Design notes: a two-helix minibinder against a nucleotidyltransferase-domain protein

The target was the polymerase nucleotidyl transferase domain-containing protein from an Actinomycetes bacterium, possibly one domain of a longer chain. The binder was a 67-residue minibinder.

Target sequence: MRVLRGTADRLLPRSRRGPGVRLGRLAPSLPVPPRRVLEEIAGRFGLARVVVFGSAVRSDFGPGSDVDVLVEPEGRLGVDDVLGLRALLEDAFGRDVDLVNARFARAGVLRTAAAEGVVLYGRA

Starting design: MSKYLSEAFRNFLFEVKEELIEMIERGRRNGLSGSELVARIRRFFERVRAQVESYLRRARRRARRRR

The two are predicted to dock like this:
């Protein structure tokens, strides 16, 4: 597949069968928080899903990369909870986190997360 | 500055809008006086300002990094 302008980094299909939603595609250098930590965070903030996407699930993740995290809250996530949730996720990943609430995410972001995201908590 | 509006910052601004609207609607349902509602709105924006500053610091840091 080289229809792309020849310069695209189409190194690999992220998945031939659609998004795997399994932990096996995270960048090797990104620590994966223990499941009990993710369960505690999700319970505290009422999250149905936590998904990592962006460079952390691609080959271009590096030492200065932020971790893109999409969350699906069951209810409203208030302004103060956004900050608290971001901080706890940052502690868990050891990296800065770009937190995106799926409720307000642009369609392109949702498509990227659906196509190549790794589900760390909740339904695939 | 608007060119550097990250998805995370944009997403946060929608959280602010929705919380403000809900706070106003709930206050009216619960019979808050106008002065009580104004006081809540003022405190809300004080919290929002600090968080906006945090997002803007992140945006400036990202602008310095190479793509």
């Amino acid at each position: 597949m080289r229809v792309l302008r020849g310069t695209a980094d189409r190194l690999l299909p992220r998945s031939r069968r659609g998004p795997g939603v399994r932990l096996g595609r995270l960048a090797p250098s990104l620590p994966v928080p223990p499941r009990r930590v993710l369960e505690e965070i999700a319970g505290r903030f009422g999250l149905a899903r936590v998904v990592v996407f962006g460079s952390a699930v691609r080959s271009d993740f590096g030492p200065g990369s932020d971790v893109d995290v999409l969350v699906e809250p069951e209810g409203r996530l208030g302004v103060d909870d956004v900050l608290g949730l971001r901080a706890l996720l940052e502690d868990a990943f050891g990296r800065d986190v770009d937190l995106v609430n799926a409720r307000f995410a642009r369609a392109g972001v949702l498509r990227t997360a659906a196509a190549e995201g790794v589900v760390l908590y909740g339904r695939a | 500055m608007s060119k550097y509006l990250s998805e995370a910052f944009r997403n946060f601004l929608f959280e602010v809008k929705e919380e403000l609207i809900e706070m106003i609607e709930r206050g009216r349902r619960n019979g808050l006086s106008g002065s009580e509602l104004v006081a809540r709105i003022r405190r809300f924006f004080e919290r929002v300002r600090a968080q906006v500053e945090s997002y803007l610091r992140r945006a400036r840091r990202r602008a310095r990094r190479r793509r």

Nothing here was measured at the bench; a structure prediction model supplied both the structures and the verdict on each change.

In the starting model, two binder helices lay across the target. On helix 1, E7 paired with the target's R106, N11 hydrogen-bonded to the backbone of N101, E18 paired with R103, and F12 and V16 rested against V79. On helix 2, F44 also met V79, while a run of arginines faced target acids: R47 with D80, R58 with E90 and D96, R61 with D96, and R62 with D66 and D98. The starting design was the first reference.

Design 1. The substitution was M1S, in the loop before helix 1. Relative to the reference, M1S was predicted to make the binder a better binder of the target. M1 had made no steady contact; S1 lightly touched the target's S55, R58, S65, D66 and D68. Nearby, binder Y4 gained contact with F53, D68 and V109, although R58 lost its salt bridge with D96. A small polar side chain probably suits this polar patch better than a greasy one. S1 entered the reference.

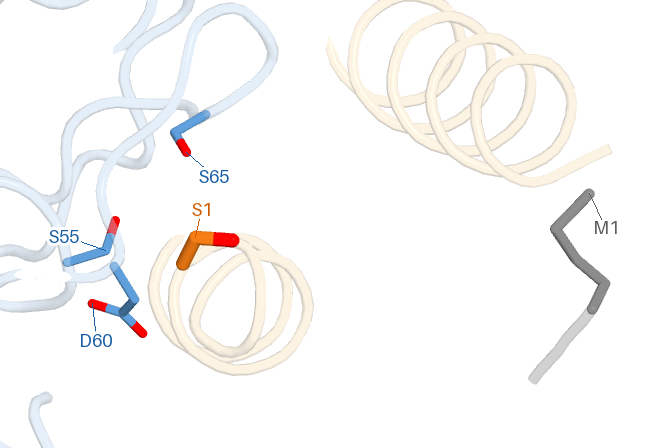
Close-up of M1S, with the old binder laid onto the new pose: old side chain gray, new one orange, and target residues S55, D60 and S65 blue. Each close-up shows one of several predicted models, with close polar atoms joined by dashes; the description keeps to bonds found in a majority of the models.

Design 2. The substitution was R10F, on helix 1. Binding of the binder after R10F was predicted to be on par with that of the reference. R10 had hydrogen-bonded to the backbone of the target's F104 and lain against R106, a residue of like charge. F10 made no steady contact. Relief from that repulsion may have offset the lost hydrogen bond. The reference kept R10.

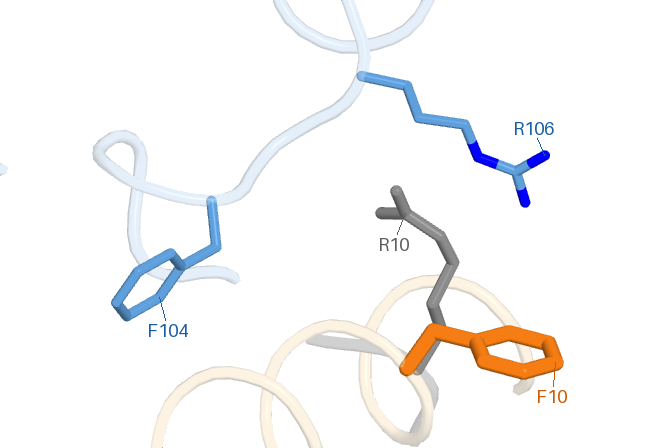
Close-up of R10F with target residues F104 and R106.

Design 3. The substitutions were S1I/N11G/E18Q, one in the leading loop and two on helix 1. In this model, the set appeared to leave the binder far worse at binding the target. N11 had contacted V100, N101 and F104 and hydrogen-bonded to the backbone of N101; G11 only grazed F104. E18 had bridged the target's R76 and R103, whereas the uncharged Q18 merely touched R76 and F104. I1 found no steady contact. Lost polar and charged contacts are a likely cause, but the three changes cannot be separated. The reference was unchanged.

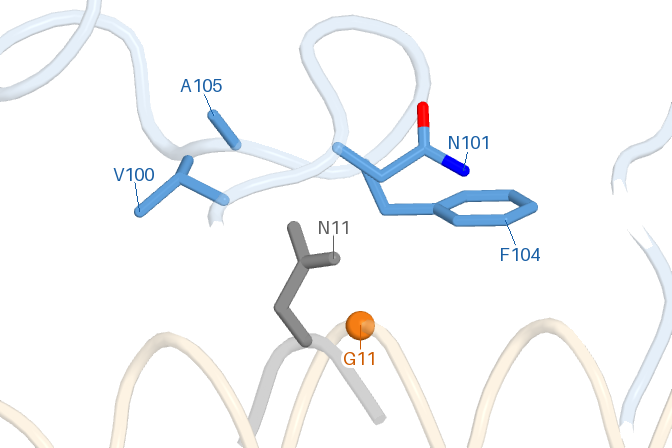
Close-up of N11G with target residues V100, N101, F104 and A105.

Design 4. The substitution was E7D, on helix 1. From what the model said, E7D likely diminished binding. The charge was kept, and so were the salt bridge with the target's R106 and the contact with V109. Missing were E7's contacts with V100 and the side chain of R106, and its hydrogen bond to the R106 backbone. The shorter acid probably reaches less of this surface. E7 stayed in the reference.

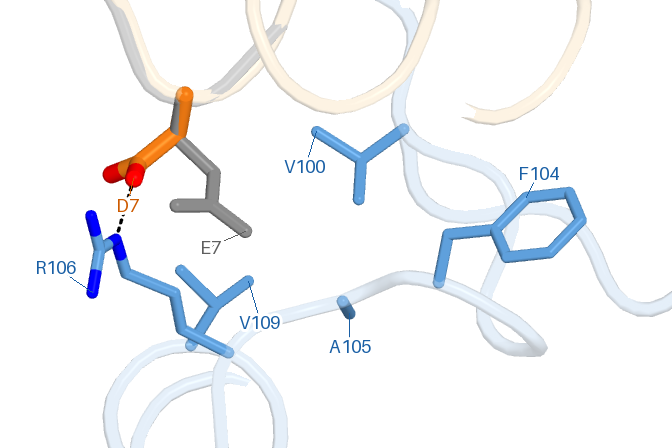
Close-up of E7D with target residues V100, F104, A105, R106 and V109.

Design 5. The substitutions were F14G on helix 1 and Q51E on helix 2. Binding with F14G/Q51E was predicted to improve. F14 had lain against the target's F104, which G14 barely reached. Q51 had hydrogen-bonded to the backbone of V79; E51 gave that up, kept its contact with L83 and formed a salt bridge with R86. The new charge pairing is a plausible benefit, though neither change was tested alone. Both entered the reference.

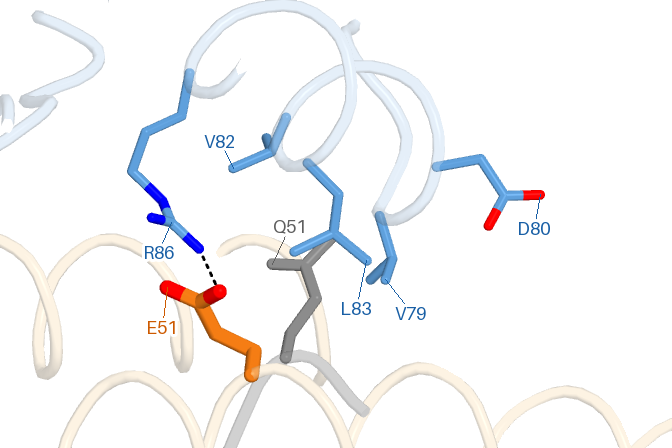
Close-up of Q51E with target residues V79, D80, V82, L83 and R86.

Design 6. The substitutions were Y4I in the leading loop, A8L on helix 1 and R65F near the end of helix 2. Relative to the reference, Y4I/A8L/R65F was predicted to make a far poorer binder of the target. Y4 had contacted F53, D68 and V109; I4 only brushed D68. L8 still met D98, as A8 had. R65 had hydrogen-bonded to the backbone of G64, and F65 touched nothing steadily. Losing the broad aromatic contact of Y4 may have contributed, but the shares are unknown. The reference stood.

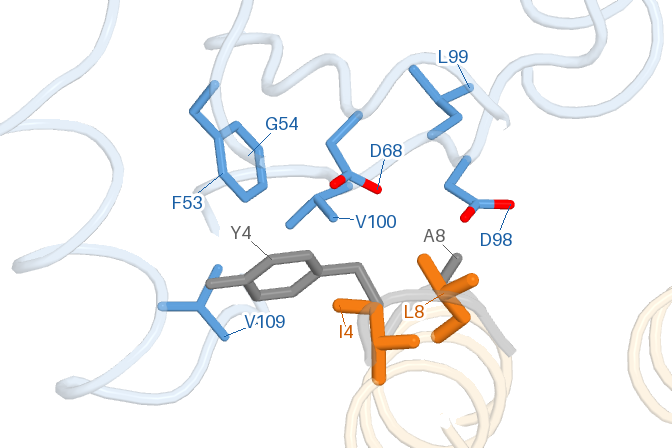
Close-up of Y4I and A8L with target residues F53, G54, D68, D98, L99, V100 and V109.

Design 7. The substitution was N11Q, on helix 1. Binding of the binder after N11Q was predicted to be far worse than that of the reference. Yet Q11 kept every contact of N11: V100, N101 and F104, with hydrogen bonds to the backbones of N101 and F104. The change appeared next door, where binder E15 lost V82, F104 and its hydrogen bond to N101. The contacts do not fully explain so large a drop; crowding by the longer side chain is one possibility. N11 was retained.

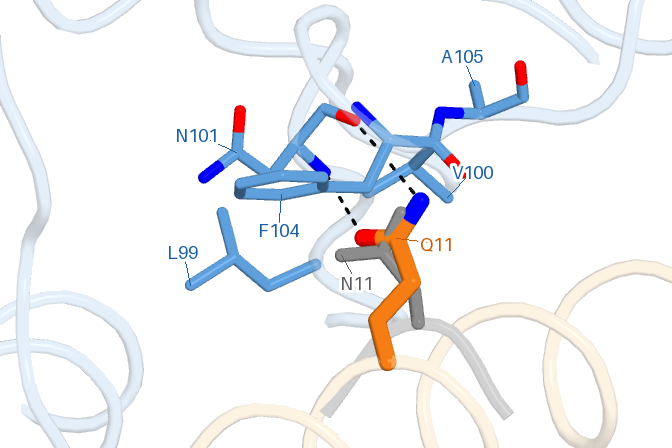
Close-up of N11Q with target residues L99, V100, N101, F104 and A105.

Design 8. The substitutions were Y4D in the leading loop and E22R on helix 1. In this model, Y4D/E22R appeared to leave the binder worse at binding the target. D4 lost all of Y4's contacts with F53, D68 and V109. E22 had lightly touched the target's R76; R22 lay against it with like charge. Both changes put a charge near one of the same sign, a likely handicap, though the pair was not separated. Neither was carried forward.

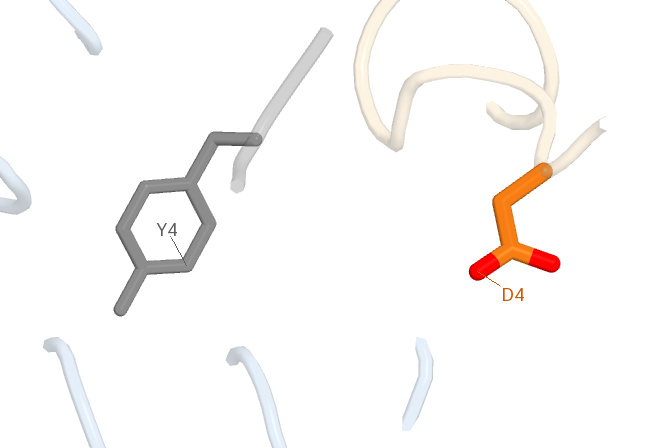
Close-up of Y4D, with the old binder laid onto the new pose and no target residue close enough to be drawn.

Design 9. The substitutions were N11V/E18V, both on helix 1. From what the model said, the pair likely diminished binding by a large margin. V11 still touched V100, N101 and F104 but lost N11's hydrogen bonds to the backbones of N101 and F104. V18 kept F104 but lost the salt bridges with R76 and R103. The result suggests that contact without polar pairing is not enough here. The reference was unchanged.

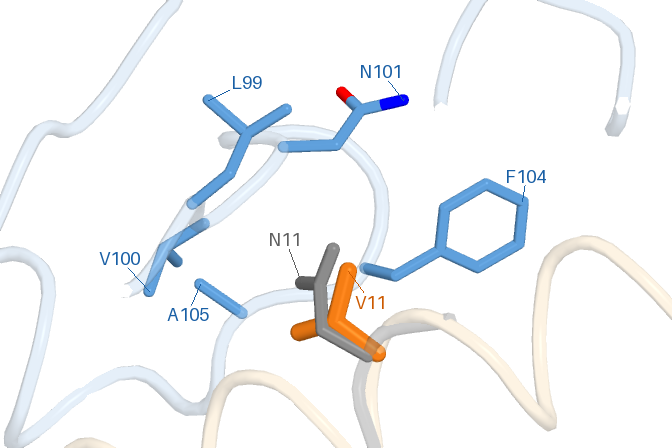
Close-up of N11V with target residues L99, V100, N101, F104 and A105.

Design 10. The substitutions were N11S/E15S/E18D, all on helix 1. Binding with the three was predicted to improve. S11 kept contact with V100 and the hydrogen bond to the N101 backbone. S15 gave up E15's contacts with L77, V82 and F104 and its hydrogen bond to N101, gaining one to the backbone of L77. D18 held the salt bridge with R103 but not the one with R76. Small polar side chains may fit this close-packed stretch well, though no single change can be credited. All three entered the reference.

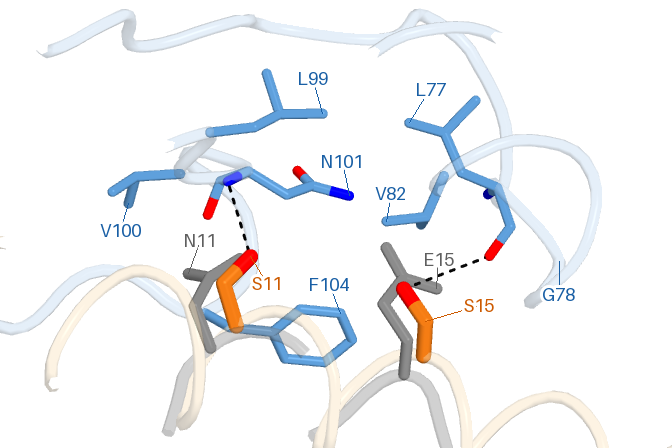
Close-up of N11S and E15S with target residues L77, G78, V82, L99, V100, N101 and F104.

Design 11. The substitutions were E7D/G14V on helix 1 and R65W on helix 2. Relative to the reference, this set was predicted to make a much poorer binder of the target. D7 matched E7's contacts with R106 and V109, and V14 gained contact with F104. W65 met P63 and G64 but lost R65's salt bridge with D66 and hydrogen bond to the G64 backbone. The lost positive charge beside D66 is a reasonable suspect, not an isolated cause. The reference stood.

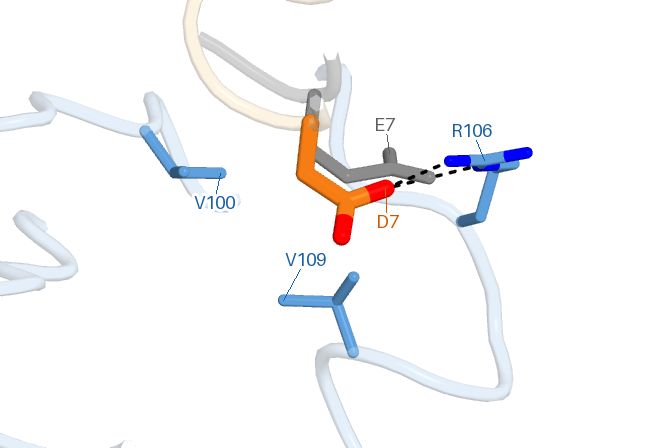
Close-up of E7D with target residues V100, R106 and V109.

Design 12. The substitutions were S1Q in the leading loop and S15E on helix 1. Binding of the binder after S1Q/S15E was predicted to be worse than that of the reference. S1 had hydrogen-bonded to the backbone of D66; Q1 touched only S65. E15 regained V82, F104 and a hydrogen bond to N101 but lost S15's bond to the L77 backbone. More contacts at position 15 did not rescue the pair, perhaps because the bulkier side chains fit less well. S1 and S15 remained.

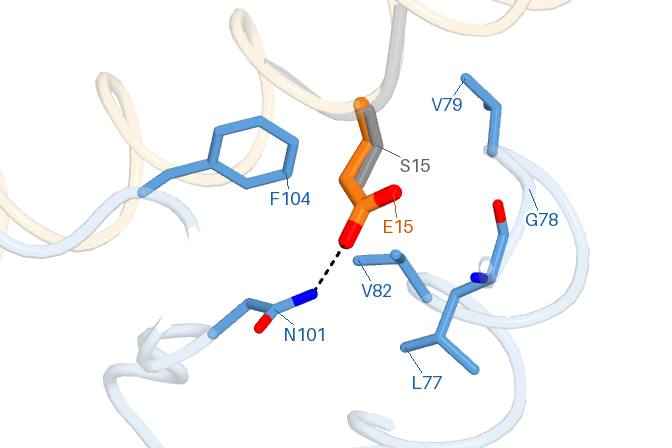
Close-up of S15E with target residues L77, G78, V79, V82, N101 and F104.

Design 13. The substitutions were E22R on helix 1 and R58D/R61I on helix 2. In this model, they appeared to leave the binder far worse at binding the target. R58 had bridged E90 and R61 had bridged D96; D58 and I61 made no steady contact. R22 again sat against the like-charged R76. Removing two positive charges from an acidic patch probably hurt, although the three changes came together. None was kept.

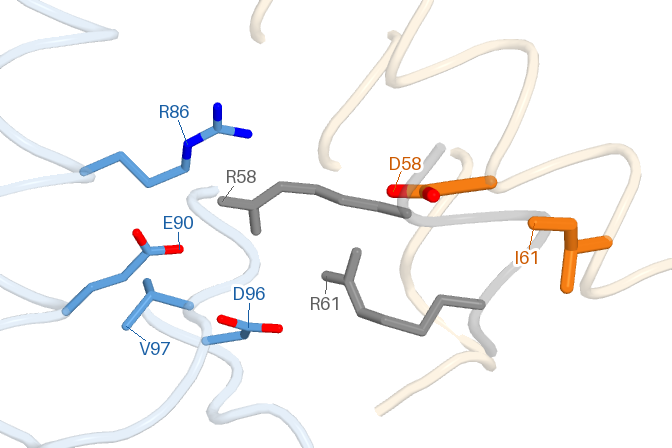
Close-up of R58D and R61I with target residues R86, E90, D96 and V97.

Design 14. The substitutions were V16A on helix 1 and F44L on helix 2. From what the model said, V16A/F44L likely enhanced binding. Both old side chains had rested on the target's V79; A16 now barely touched it, while L44 still did. Binder F12 gained V82 and L83, and A8 gained L99. Trimming bulk around V79 may have let the neighbors settle closer, but the two effects were not separated. Both entered the reference.

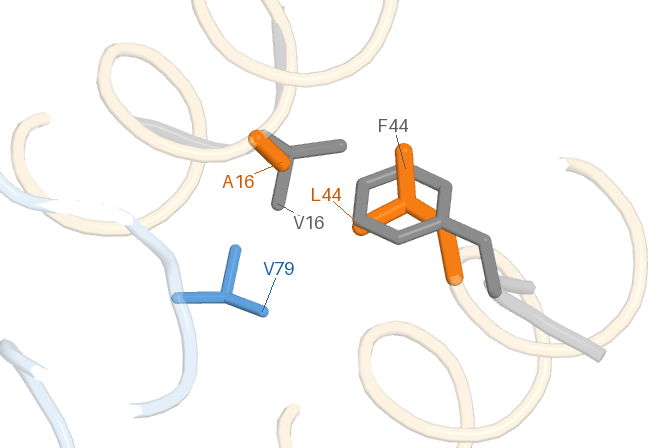
Close-up of F44L and V16A with target residue V79.

Design 15. The substitutions were S1Q/Y4D in the leading loop and A8K on helix 1. Binding with S1Q/Y4D/A8K was predicted to worsen markedly. K8 gained a salt bridge with D98 but lost A8's contact with L99. Q1 and D4 made no steady contact, so Y4's hold on F53, D68 and V109 was gone. The new salt bridge evidently did not make up for the combined losses. The reference was unchanged.

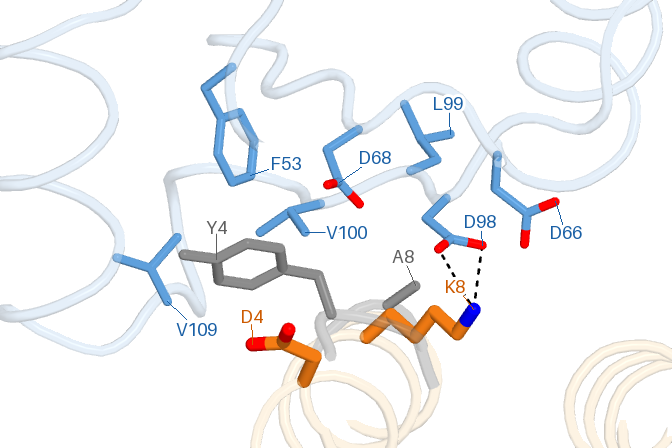
Close-up of A8K and Y4D with target residues F53, D66, D68, D98, L99, V100 and V109.

Design 16. The substitutions were E51T/S54D, both on helix 2. Relative to the reference, E51T/S54D was predicted to make an equivalent binder of the target. E51 had bridged R86; T51 touched L83 instead, and D54 took over the bridge with R86. Moving the negative charge from one position to the other probably kept the balance. The reference kept E51 and S54.

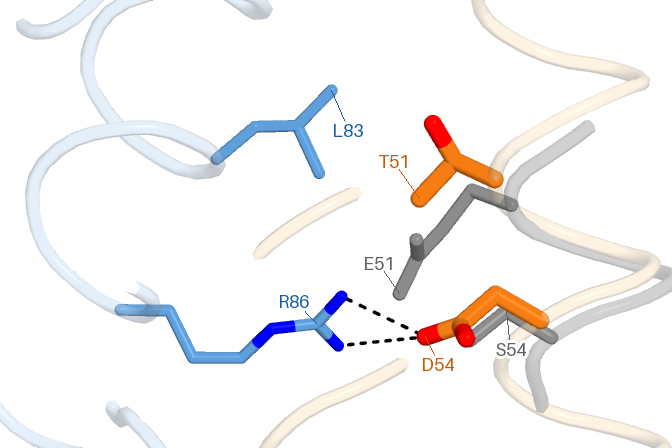
Close-up of E51T and S54D with target residues L83 and R86.

Design 17. The substitutions were S1E in the leading loop and A8K on helix 1. Binding of the binder after S1E/A8K was predicted to be far worse than that of the reference. K8 again paired with D98 and lost L99. E1 lost S1's light contacts, Y4 lost F53 and V109, and L5 lost its backbone hydrogen bond to D98. A negative E1 near D66 and D68 may have disturbed the loop, but the two changes were not separated. Neither was adopted.

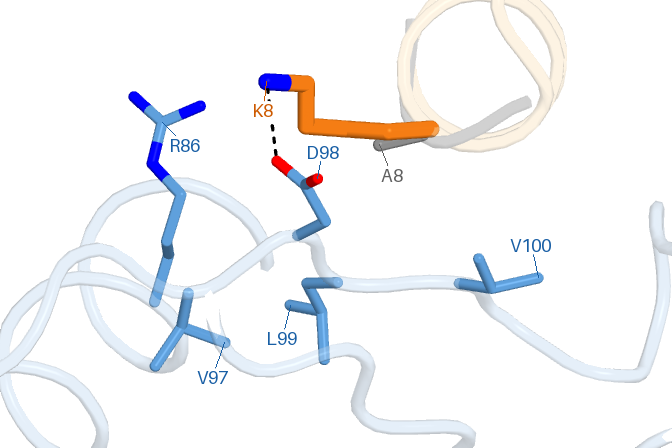
Close-up of A8K with target residues R86, V97, D98, L99 and V100.

The best design overall was Design 14, predicted to bind far better than the starting design. It combined M1S, N11S, F14G, E15S, V16A, E18D, F44L and Q51E.

Final design: SSKYLSEAFRSFLGSAKDELIEMIERGRRNGLSGSELVARIRRLFERVRAEVESYLRRARRRARRRR

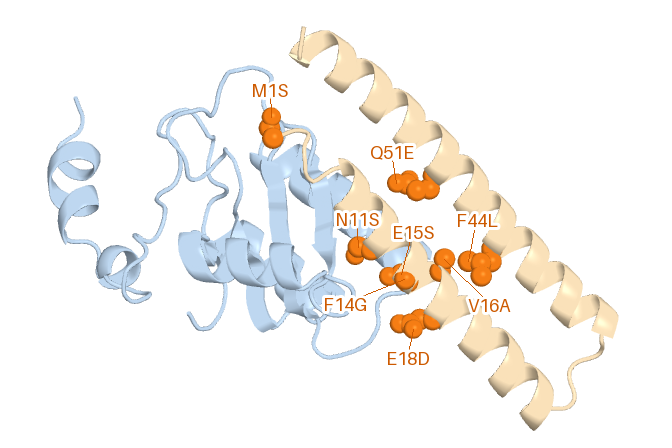
The whole final complex, with the target pale blue, the binder pale orange, and the side chains that differ from the start shown as orange spheres.

What the predictions favor for this target is a small, polar helix 1 face and a well-placed set of charges. At position 11, serine did best in combination; glutamine alone was far worse, and glycine and valine fared badly in company. Position 7 favors glutamate over the shorter aspartate, facing R106 and V109. Position 18 seems to want an acid for R103, and serine at 15 served well beside L77. In the leading loop, tyrosine at 4 and serine at 1 look worth keeping: every set that replaced either one lost ground.

Helix 2 appears to need its arginines at 58, 61 and 65 opposite E90, D96 and D66, with R47 and R62 in similar pairings with D80, D66 and D98. A negative charge at 51 or 54 can answer R86. Near V79, modest hydrophobic side chains, A16 and L44, were favored as a pair. The predictions advise against acids in the loop near D66 and D68, arginine at 22 near R76, and lysine at 8, despite its salt bridge with D98. Most of these cautions come from combined changes, so they are leads to test singly, not settled rules.